# Fitting a nanobody to a bacterial glutaredoxin

The surface this nanobody covers on its target, a bacterial glutaredoxin, centres on a loop of tryptophan, proline and threonine residues, bordered by helices that carry both charged and nonpolar side chains. All structures and effects on binding described here come from computation, not from experiment.

Target sequence: MSEIRQALEQAIEDNKICLFVKGTKEMPRCGFSASVIEIFKQLDVPFTCVDILADPRLRPELVSISQWPTTPQIFLNGEFIGGGDIIREMFANGELRPMVEQALAS

Starting nanobody: EVQLVESGGGLVQPGGSLTLSCAASGFTVSDYIYAWYRQAPGKKRELVAGVFEGGGTFYMDSVKGRFTISRDNAKNSVYLQMNSLRAEDTAVYYCAAFEDDESRLAYWGQGTLVTVSS

A model of the two together, with the target as the first chain:
């Protein structure tokens, strides 16, 4: 298991809400990443962002974990739950908040 | 209208080589993430390899060092070079194209069968 793979898996394990995005929570580099970050800010919960642009090895290794090639990717309690389209849909339908609250209570 | 057509599948002996092609139409190849997935009978479809819109590649551990993905933007095509083939590589191989960054929509080809057998 590569050093990068181990770091990603640790971030997923250590953080109840872990977002893999382009850019940082404070300076997103892509509109899709910014959209997901804004959703989680509106939920008013603690969450972690990992900038997949910080090291070009991060994106390929993240894909190997989730088997999904697009960014952003959202993990709750170590489980990949979807990308940006899914998160926006769940938020719009009112499904995201209960799932997030359940993940935080665990 | 986006279409992906795979070709190049066939019967090959263990240790052999095969090149799969994916011809794309209805969009520019450089705008998409391309990936090869495969599905053996009775198993889930699994990711094999892919290439990001910026040209970076990714490979699952089971194929690293044996498979090489490439893209040819002039021909709107993506290729998977498969070397050192093993029986467990037997599957229908699907080319998939993913729109930038947030789309769960994947465009899928019809598949091309690769059989690795003595």
């Amino acid at each position: 298991m590569s050093e990068i793979r181990q770091a990603l898996e640790q971030a997923i394990e250590d953080n109840k809400i872990c977002l893999f995005v382009k850019g940082t929570k404070e300076m997103p580099r892509c509109g899709f990443s910014a959209s997901v970050i804004e959703i989680f800010k509106q939920l008013d919960v603690p969450f972690t962002c990992v900038d997949i642009l910080a090291d070009p090895r991060l994106r390929p290794e993240l894909v190997s974990i989730s088997q999904w090639p697009t960014t952003p990717q959202i993990f709750l309690n170590g489980e990949f739950i979807g990308g940006g389209d899914i998160i926006r849909e769940m938020f719009a339908n009112g499904e995201l908040r209960p799932m997030v609250e359940q993940a935080l209570a665990s | 209208e986006v279409q992906l057509v795979e070709s190049g599948g066939g019967l090959v002996q263990p240790g052999g080589s095969l090149t799969l092609s994916c011809a794309a139409s209805g969009f520019t190849v450089s705008d998409y993430i391309y990936a090869w997935y495969r599905q053996a009978p009775g198993k889930k479809r699994e990711l094999v390899a892919g290439v990001f819109e910026g040209g970076g590649t990714f490979y699952m551990d089971s194929v690293k060092g044996r498979f090489t993905i490439s893209r040819d933007n002039a021909k709107n095509s993506v290729y998977l070079q498969m070397n050192s083939l093993r029986a467990e590589d037997t599957a229908v191989y699907y080319c998939a194209a993913f729109e930038d960054d947030e789309s769960r929509l994947a465009y899928w080809g019809q598949g091309t069968l690769v059989t690795v057998s003595s």

Residues are numbered sequentially along each chain, not by an antibody scheme. Each trial alters the running best, and its substitutions are carried forward only where stated.

## CDR1, CDR2 and CDR3 around the central loop

Trial 1 makes I33F in the binder's CDR1. The starting design cannot be placed reliably on the target, so I33 has no contacts to describe. The predicted takeaway for I33F is that binding deteriorates. The variant's placement is also uncertain, leaving no structural explanation for the cost of the aromatic ring.

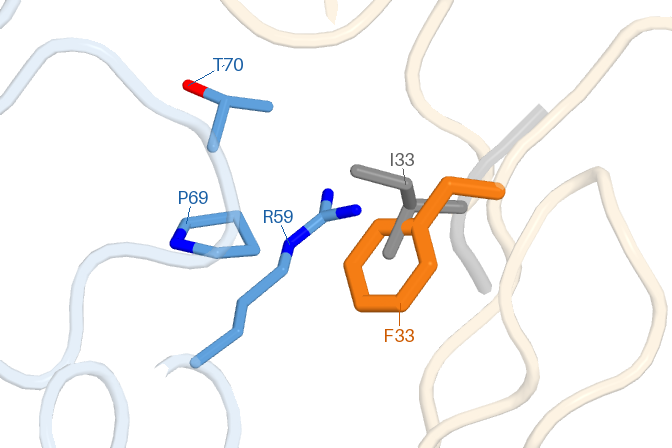
I33F is shown with the old side chain in gray, the new one in orange, and target residues R59, P69 and T70 in blue. The close-ups each come from a single predicted structure, whose polar contacts are dashed; the text goes by what most predictions agree on, which may be fewer bonds.

Trial 2 makes D101G in CDR3, removing an acidic side chain whose contacts are likewise unknown. As a variant of the starting design, D101G is predicted to be a stronger binder, and it becomes the running best. The complex now has a credible arrangement, with a hydrogen bond between the backbones of G101 and target T71. Glycine's small size and flexibility probably let the chains approach closely.

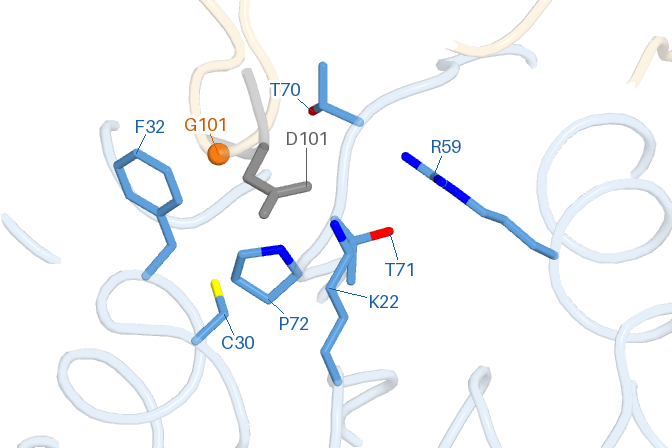
D101G is shown with target residues including F32, T70, T71 and P72.

Trial 3 combines F52W/S103R. In CDR2, F52 rests against target R59, P60 and V63; in CDR3, S103 lies against target W68 and hydrogen-bonds to D85 through both side chain and backbone. The variant is modelled as a worse binder than the running best. W52 keeps the same partners, but R103 only grazes W68 and D85. Binder E53 loses its salt bridge to target K22, and binder E102 trades a backbone hydrogen bond to T70 for contact with F32. Arginine may be too long for the serine's site, although neither substitution is tested alone.

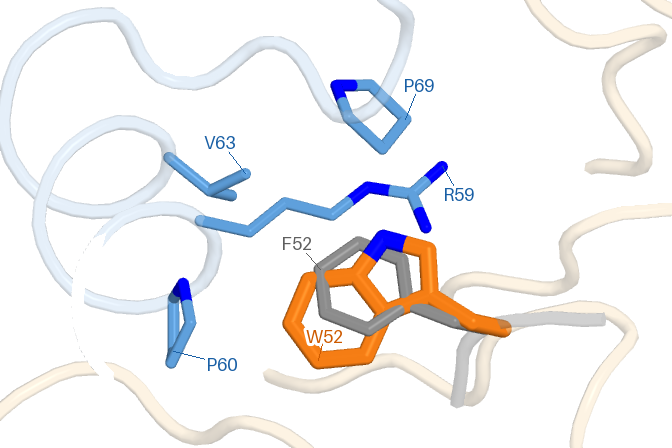
F52W is shown with target R59, P60, V63 and P69.

Trial 4 makes F98W/E102R in CDR3. F98 covers target W68, P69 and T70, while E102 hydrogen-bonds through its backbone to W68 and T70 and sits near the similarly charged D85. Predicted binding goes up, and both substitutions are carried forward. W98 covers the same residues, R102 makes only glancing contact with target F32, T70 and D85, and binder Y37 loses a hydrogen bond to the backbone of target Q67. A broader ring, relief of charge repulsion, or both could account for the gain.

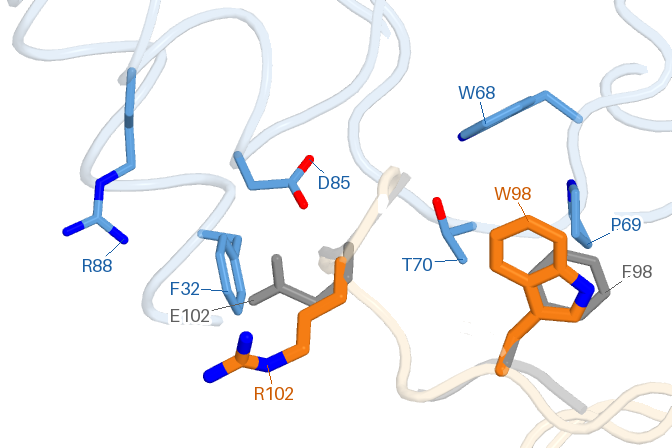
F98W/E102R is shown with target F32, W68, P69, T70, D85 and R88.

## CDR3 between the central loop and the D85 helix

Trial 5 makes S103D. The binder's serine now touches target W68 and I86 and hydrogen-bonds to D85 and the backbone of G83. The computed verdict on S103D is improved binding, so it joins the running best. D103 forms hydrogen bonds to the backbone of target G83, G84, D85 and I86, where a loop turns into a helix. The start of a helix exposes amide groups that suit a carboxylate, and this capping probably outweighs repulsion from D85. Nearby, binder R102 settles against target F32 and binder R104 against D85, while W98 loses contact with target W68 and G101 loses a backbone hydrogen bond to D85.

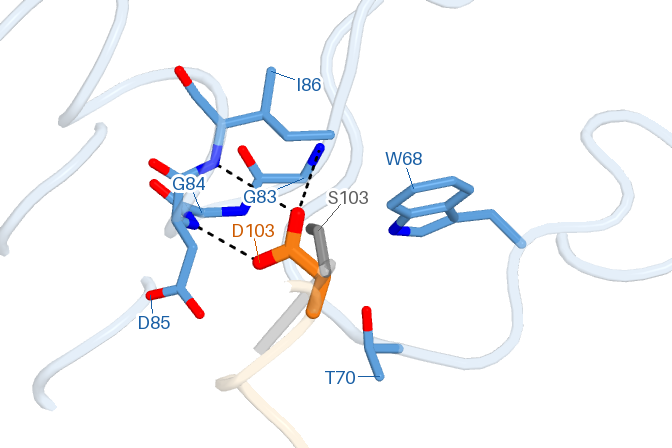
S103D is shown with target W68, T70, G83, G84, D85 and I86.

Trial 6 makes L105A, shortening a CDR3 side chain that only brushes target D85. The takeaway is that predicted binding improves greatly, and L105A is kept. A105 has no persistent contact with the target. Elsewhere, binder W98 regains target W68, framework D61 hydrogen-bonds to target S64, framework K64 comes near the like charge of target R5, and binder R104 lets go of D85 and I86. Removing the leucine may allow the nanobody to seat differently, but the contacts do not readily explain so large a gain.

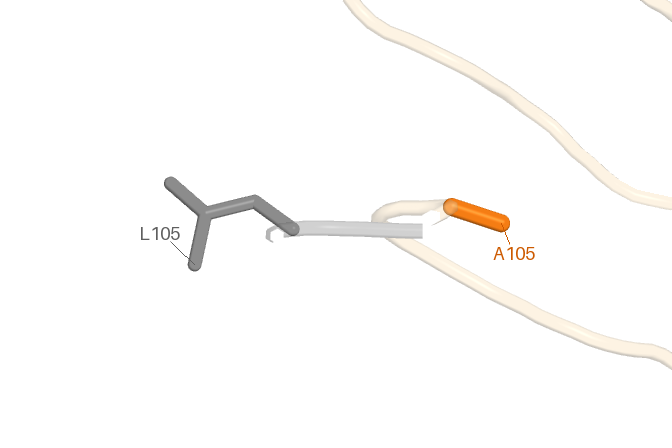
L105A is shown with the earlier binder superimposed on the new pose and no target residue near enough to draw.

Trial 7 makes W98P, replacing the binder ring that spans target W68, P69 and T70. As a variant of the running best, W98P is expected to be a weaker binder. Of those partners, proline reaches only P69. New contact between binder L47 and P69, and a salt bridge from binder R104 to target E89, apparently fail to make up for the lost aromatic surface.

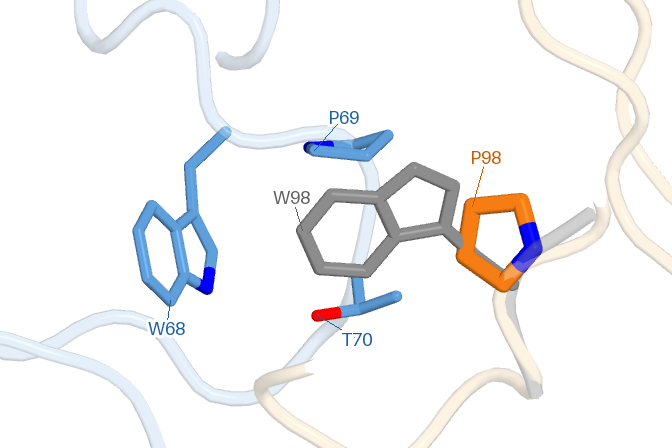
W98P is shown with target W68, P69 and T70.

Trial 8 makes R102K. Binder R102 leans on target F32, hydrogen-bonds through its backbone to T70 and forms a salt bridge with D85. The variant is predicted to be about as good a binder as the running best, which retains arginine. Lysine preserves the F32 and T70 contacts without the salt bridge, suggesting that this ion pair adds little.

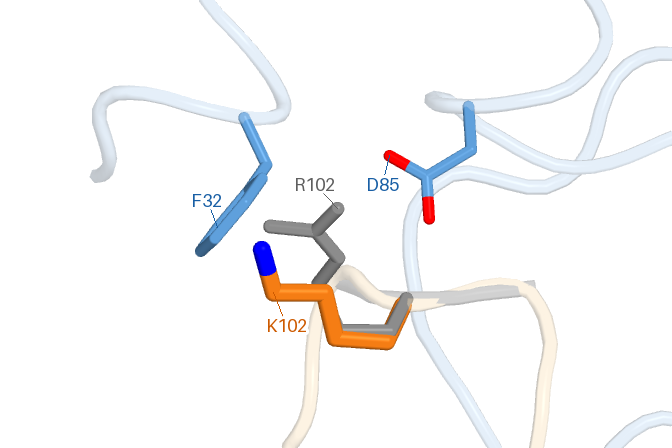
R102K is shown with target F32 and D85.

## The K22 and R59 patch and its surroundings

Trial 9 makes D100E in CDR3. D100 forms salt bridges with target K22 and R59, touches T70 and hydrogen-bonds to the backbone of T71. Modelled binding stays about where it was. Glutamate keeps these interactions and adds packing against K22 and T71 and a further hydrogen bond to T71, a reminder that extra contacts need not bring a benefit.

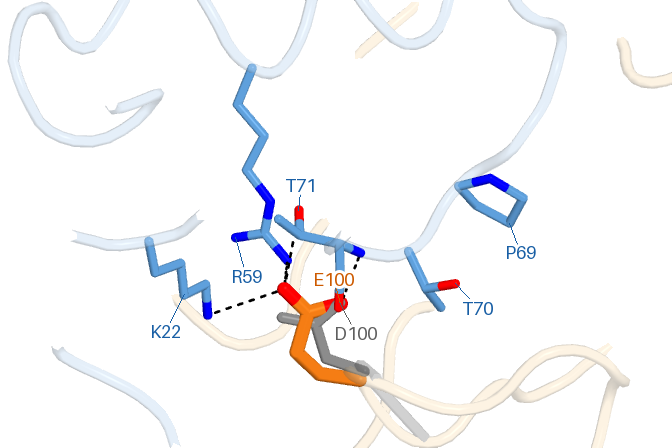
D100E is shown with target K22, R59, P69, T70 and T71.

Trial 10 makes F58R in CDR2, where the phenylalanine lies against target P60 and V63. The predicted verdict is sharply reduced binding, and the nanobody can no longer be placed with confidence. Proline and valine offer a nonpolar patch, which probably suits an aromatic ring much better than a flexible, charged side chain.

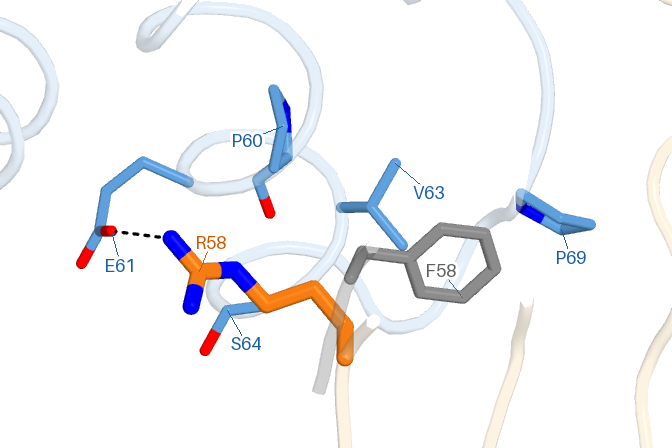
F58R is shown with target P60, E61, V63, S64 and P69.

Trial 11 makes E99T at a CDR3 position that scarcely reaches target T70. The takeaway for E99T is that computed binding holds steady. Threonine is just as peripheral, so the acidic side chain seems unnecessary here.

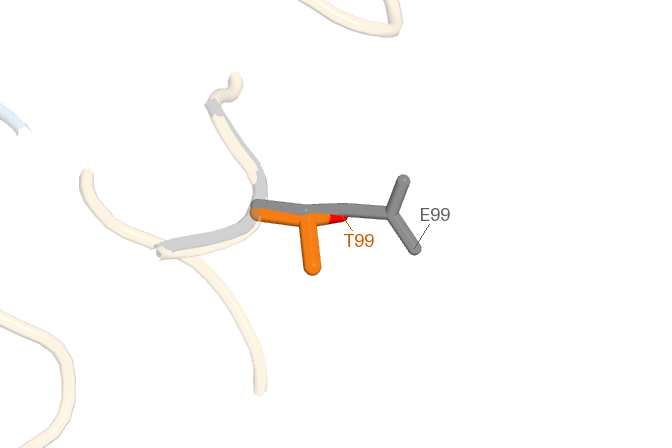
E99T is shown with no target residue close enough to draw.

Trial 12 makes E99D/D100E, exchanging the binder's marginal glutamate near target T70 and the aspartate that pairs with K22 and R59. This variant is predicted to be about as effective a binder as the running best. D99 stays at the margin, and E100 repeats its contacts from trial 9. Side-chain length appears to matter little for these acids.

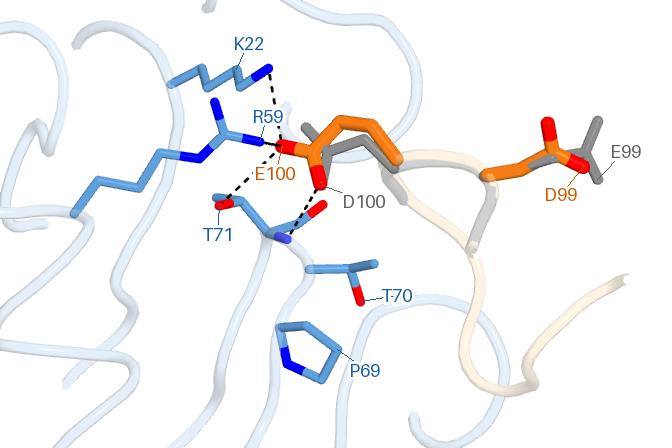
E99D/D100E is shown with target K22, R59, P69, T70 and T71.

## The middle of CDR3 and the edge of CDR2

Trial 13 makes G101I at the binder glycine whose backbone pairs with that of target T71. The variant is modelled as a far worse binder than the running best. Isoleucine contacts target F32, but the T71 hydrogen bond disappears, as does the salt bridge from binder E53 to target K22. A side chain branched so near the backbone probably pushes the loop out of position.

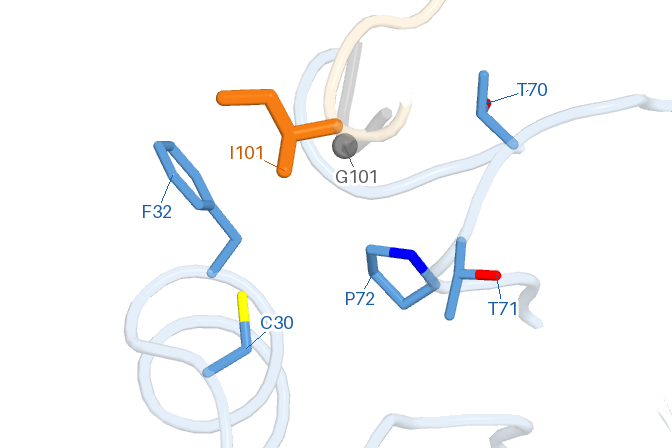
G101I is shown with target C30, F32, T70, T71 and P72.

Trial 14 makes D103W, replacing the binder carboxylate that engages the target backbone from G83 to I86. Predicted binding goes down. Tryptophan lies against target W68, F80, G82 and I86 and keeps its own backbone hydrogen bond to D85, but the helix cap is gone. Binder D100 gains contact with target T71, and G101 a backbone hydrogen bond with D85. The cap seems to be worth more than these additions.

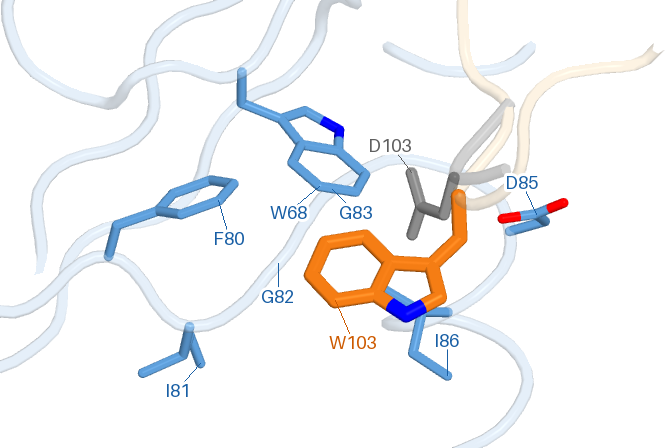
D103W is shown with target residues including W68, F80, G82, D85 and I86.

Trial 15 makes E99Q, neutralizing the binder residue that skims target T70. The computed verdict is essentially unchanged binding. Glutamine makes the same faint contact, as might be expected at a position that contributes little to the interface.

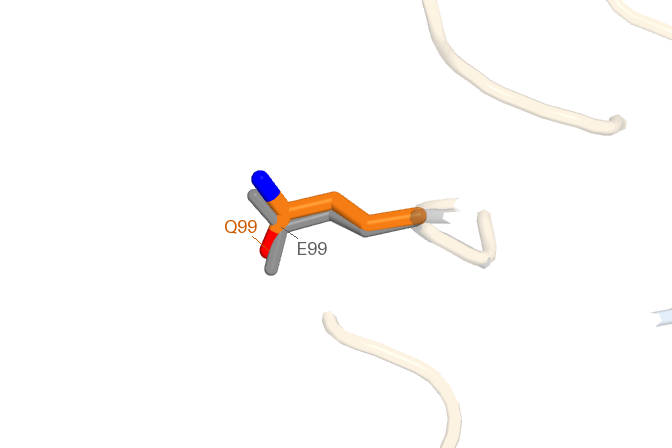
E99Q is shown without target residues, as none is close enough.

Trial 16 makes D100N, removing the binder charge that pairs with target K22 and R59. The takeaway is that predicted binding holds roughly steady. Asparagine hydrogen-bonds to K22, while the salt bridges and the backbone bond between binder G101 and target T71 are lost. Exposed salt bridges often yield little net energy, but the contacts alone do not explain this tolerance.

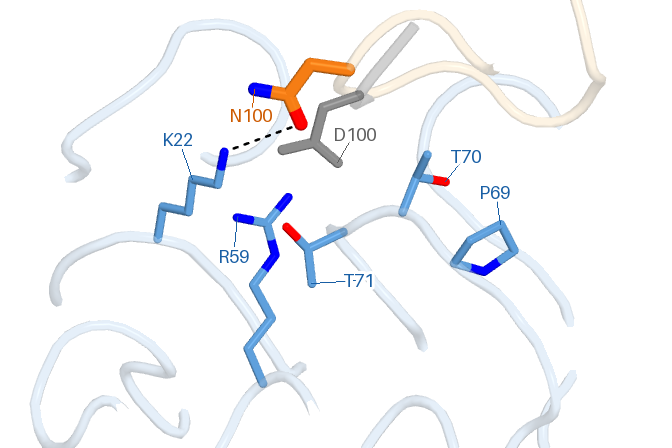
D100N is shown with target K22, R59, P69, T70 and T71.

Trial 17 combines T57L/D103W. In CDR2, T57 lightly touches target P60, while binder D103 caps the D85 helix. As a variant of the running best, T57L/D103W is expected to be a weaker binder. L57 remains at the fringe, and W103 reproduces the contacts of trial 14. Since D103W is unfavorable alone, it is the likely cause.

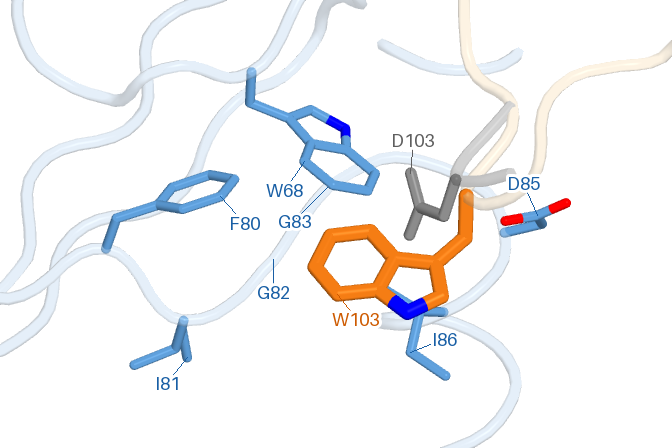
D103W is shown with target W68, F80, I81, G82, G83, D85 and I86.

Trial 18 makes G101M, adding an unbranched side chain where the binder backbone meets target T71. The variant is predicted to be a worse binder than the running best. Methionine touches target F32 and preserves the T71 hydrogen bond, but binder E53 again loses target K22. Its flexibility may explain why it costs less than isoleucine, although glycine still appears to fit best.

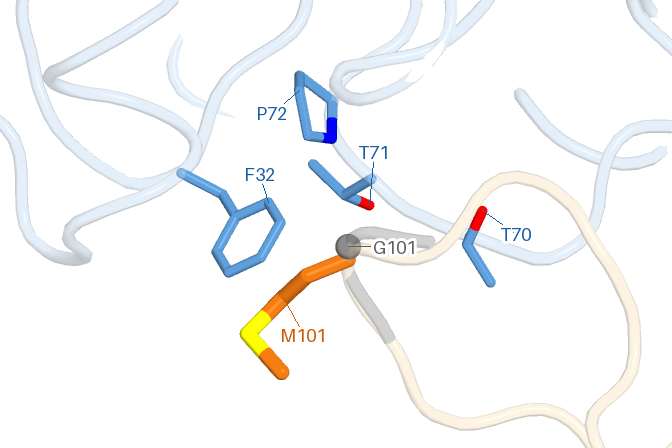
G101M is shown with target F32, T70, T71 and P72.

Trial 19 makes D100P, replacing the binder aspartate that engages target K22, R59, T70 and T71. Modelled binding more or less stays put. Proline only grazes target F32 and T70, and binder G101 loses its hydrogen bond to T71. As with asparagine, the result suggests that neither this bond nor the aspartate's salt bridges are essential.

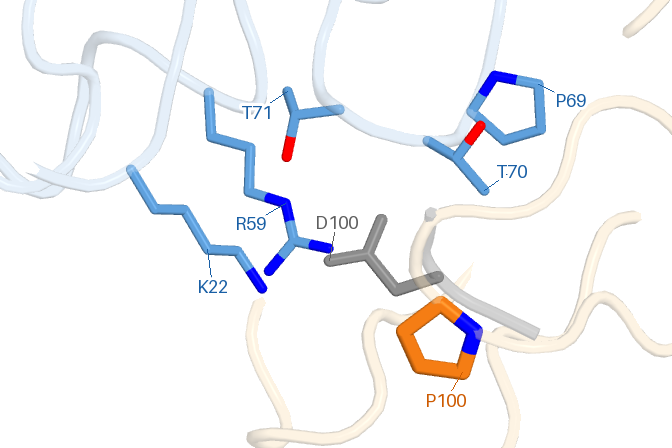
D100P is shown with target K22, R59, P69, T70 and T71.

## The interface as a whole

The best design overall is that of trial 6, carrying F98W/D101G/E102R/S103D/L105A. Its interface is confidently modelled, and it is predicted to bind far better than the starting nanobody.

Final sequence: EVQLVESGGGLVQPGGSLTLSCAASGFTVSDYIYAWYRQAPGKKRELVAGVFEGGGTFYMDSVKGRFTISRDNAKNSVYLQMNSLRAEDTAVYYCAAWEDGRDRAAYWGQGTLVTVSS

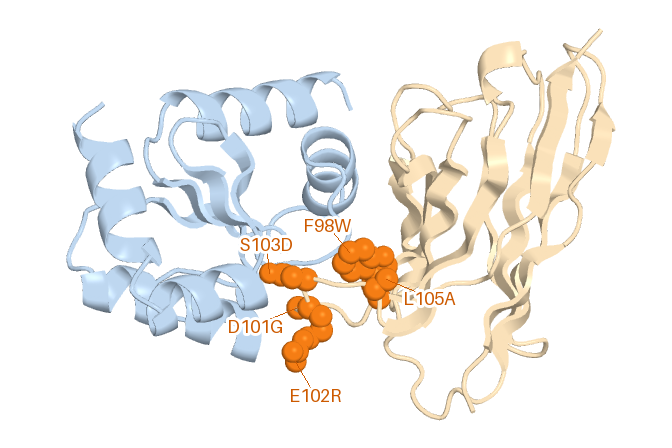
The final complex is shown with the target in pale blue, the binder in pale orange, and side chains that differ from the start as orange spheres.

The predictions favor a binder with aromatic rings on the target's nonpolar patches: F58 on P60 and V63, and W98 across W68, P69 and T70. Binder I33 and F52 lie on the same patches, while E53 pairs with target K22 and R59. In CDR3, the favored residues are glycine at 101 for a close approach, aspartate at 103 to cap the target helix, and alanine rather than leucine at 105. Arginine and lysine serve about equally at 102, and positions 99 and 100 accept every replacement tried.

The changes to avoid, according to these predictions, are arginine at 58, proline at 98, added side chains at 101 and bulky residues at 103. Phenylalanine at 33 is also disfavored, though on the weaker evidence of designs that could not be placed reliably.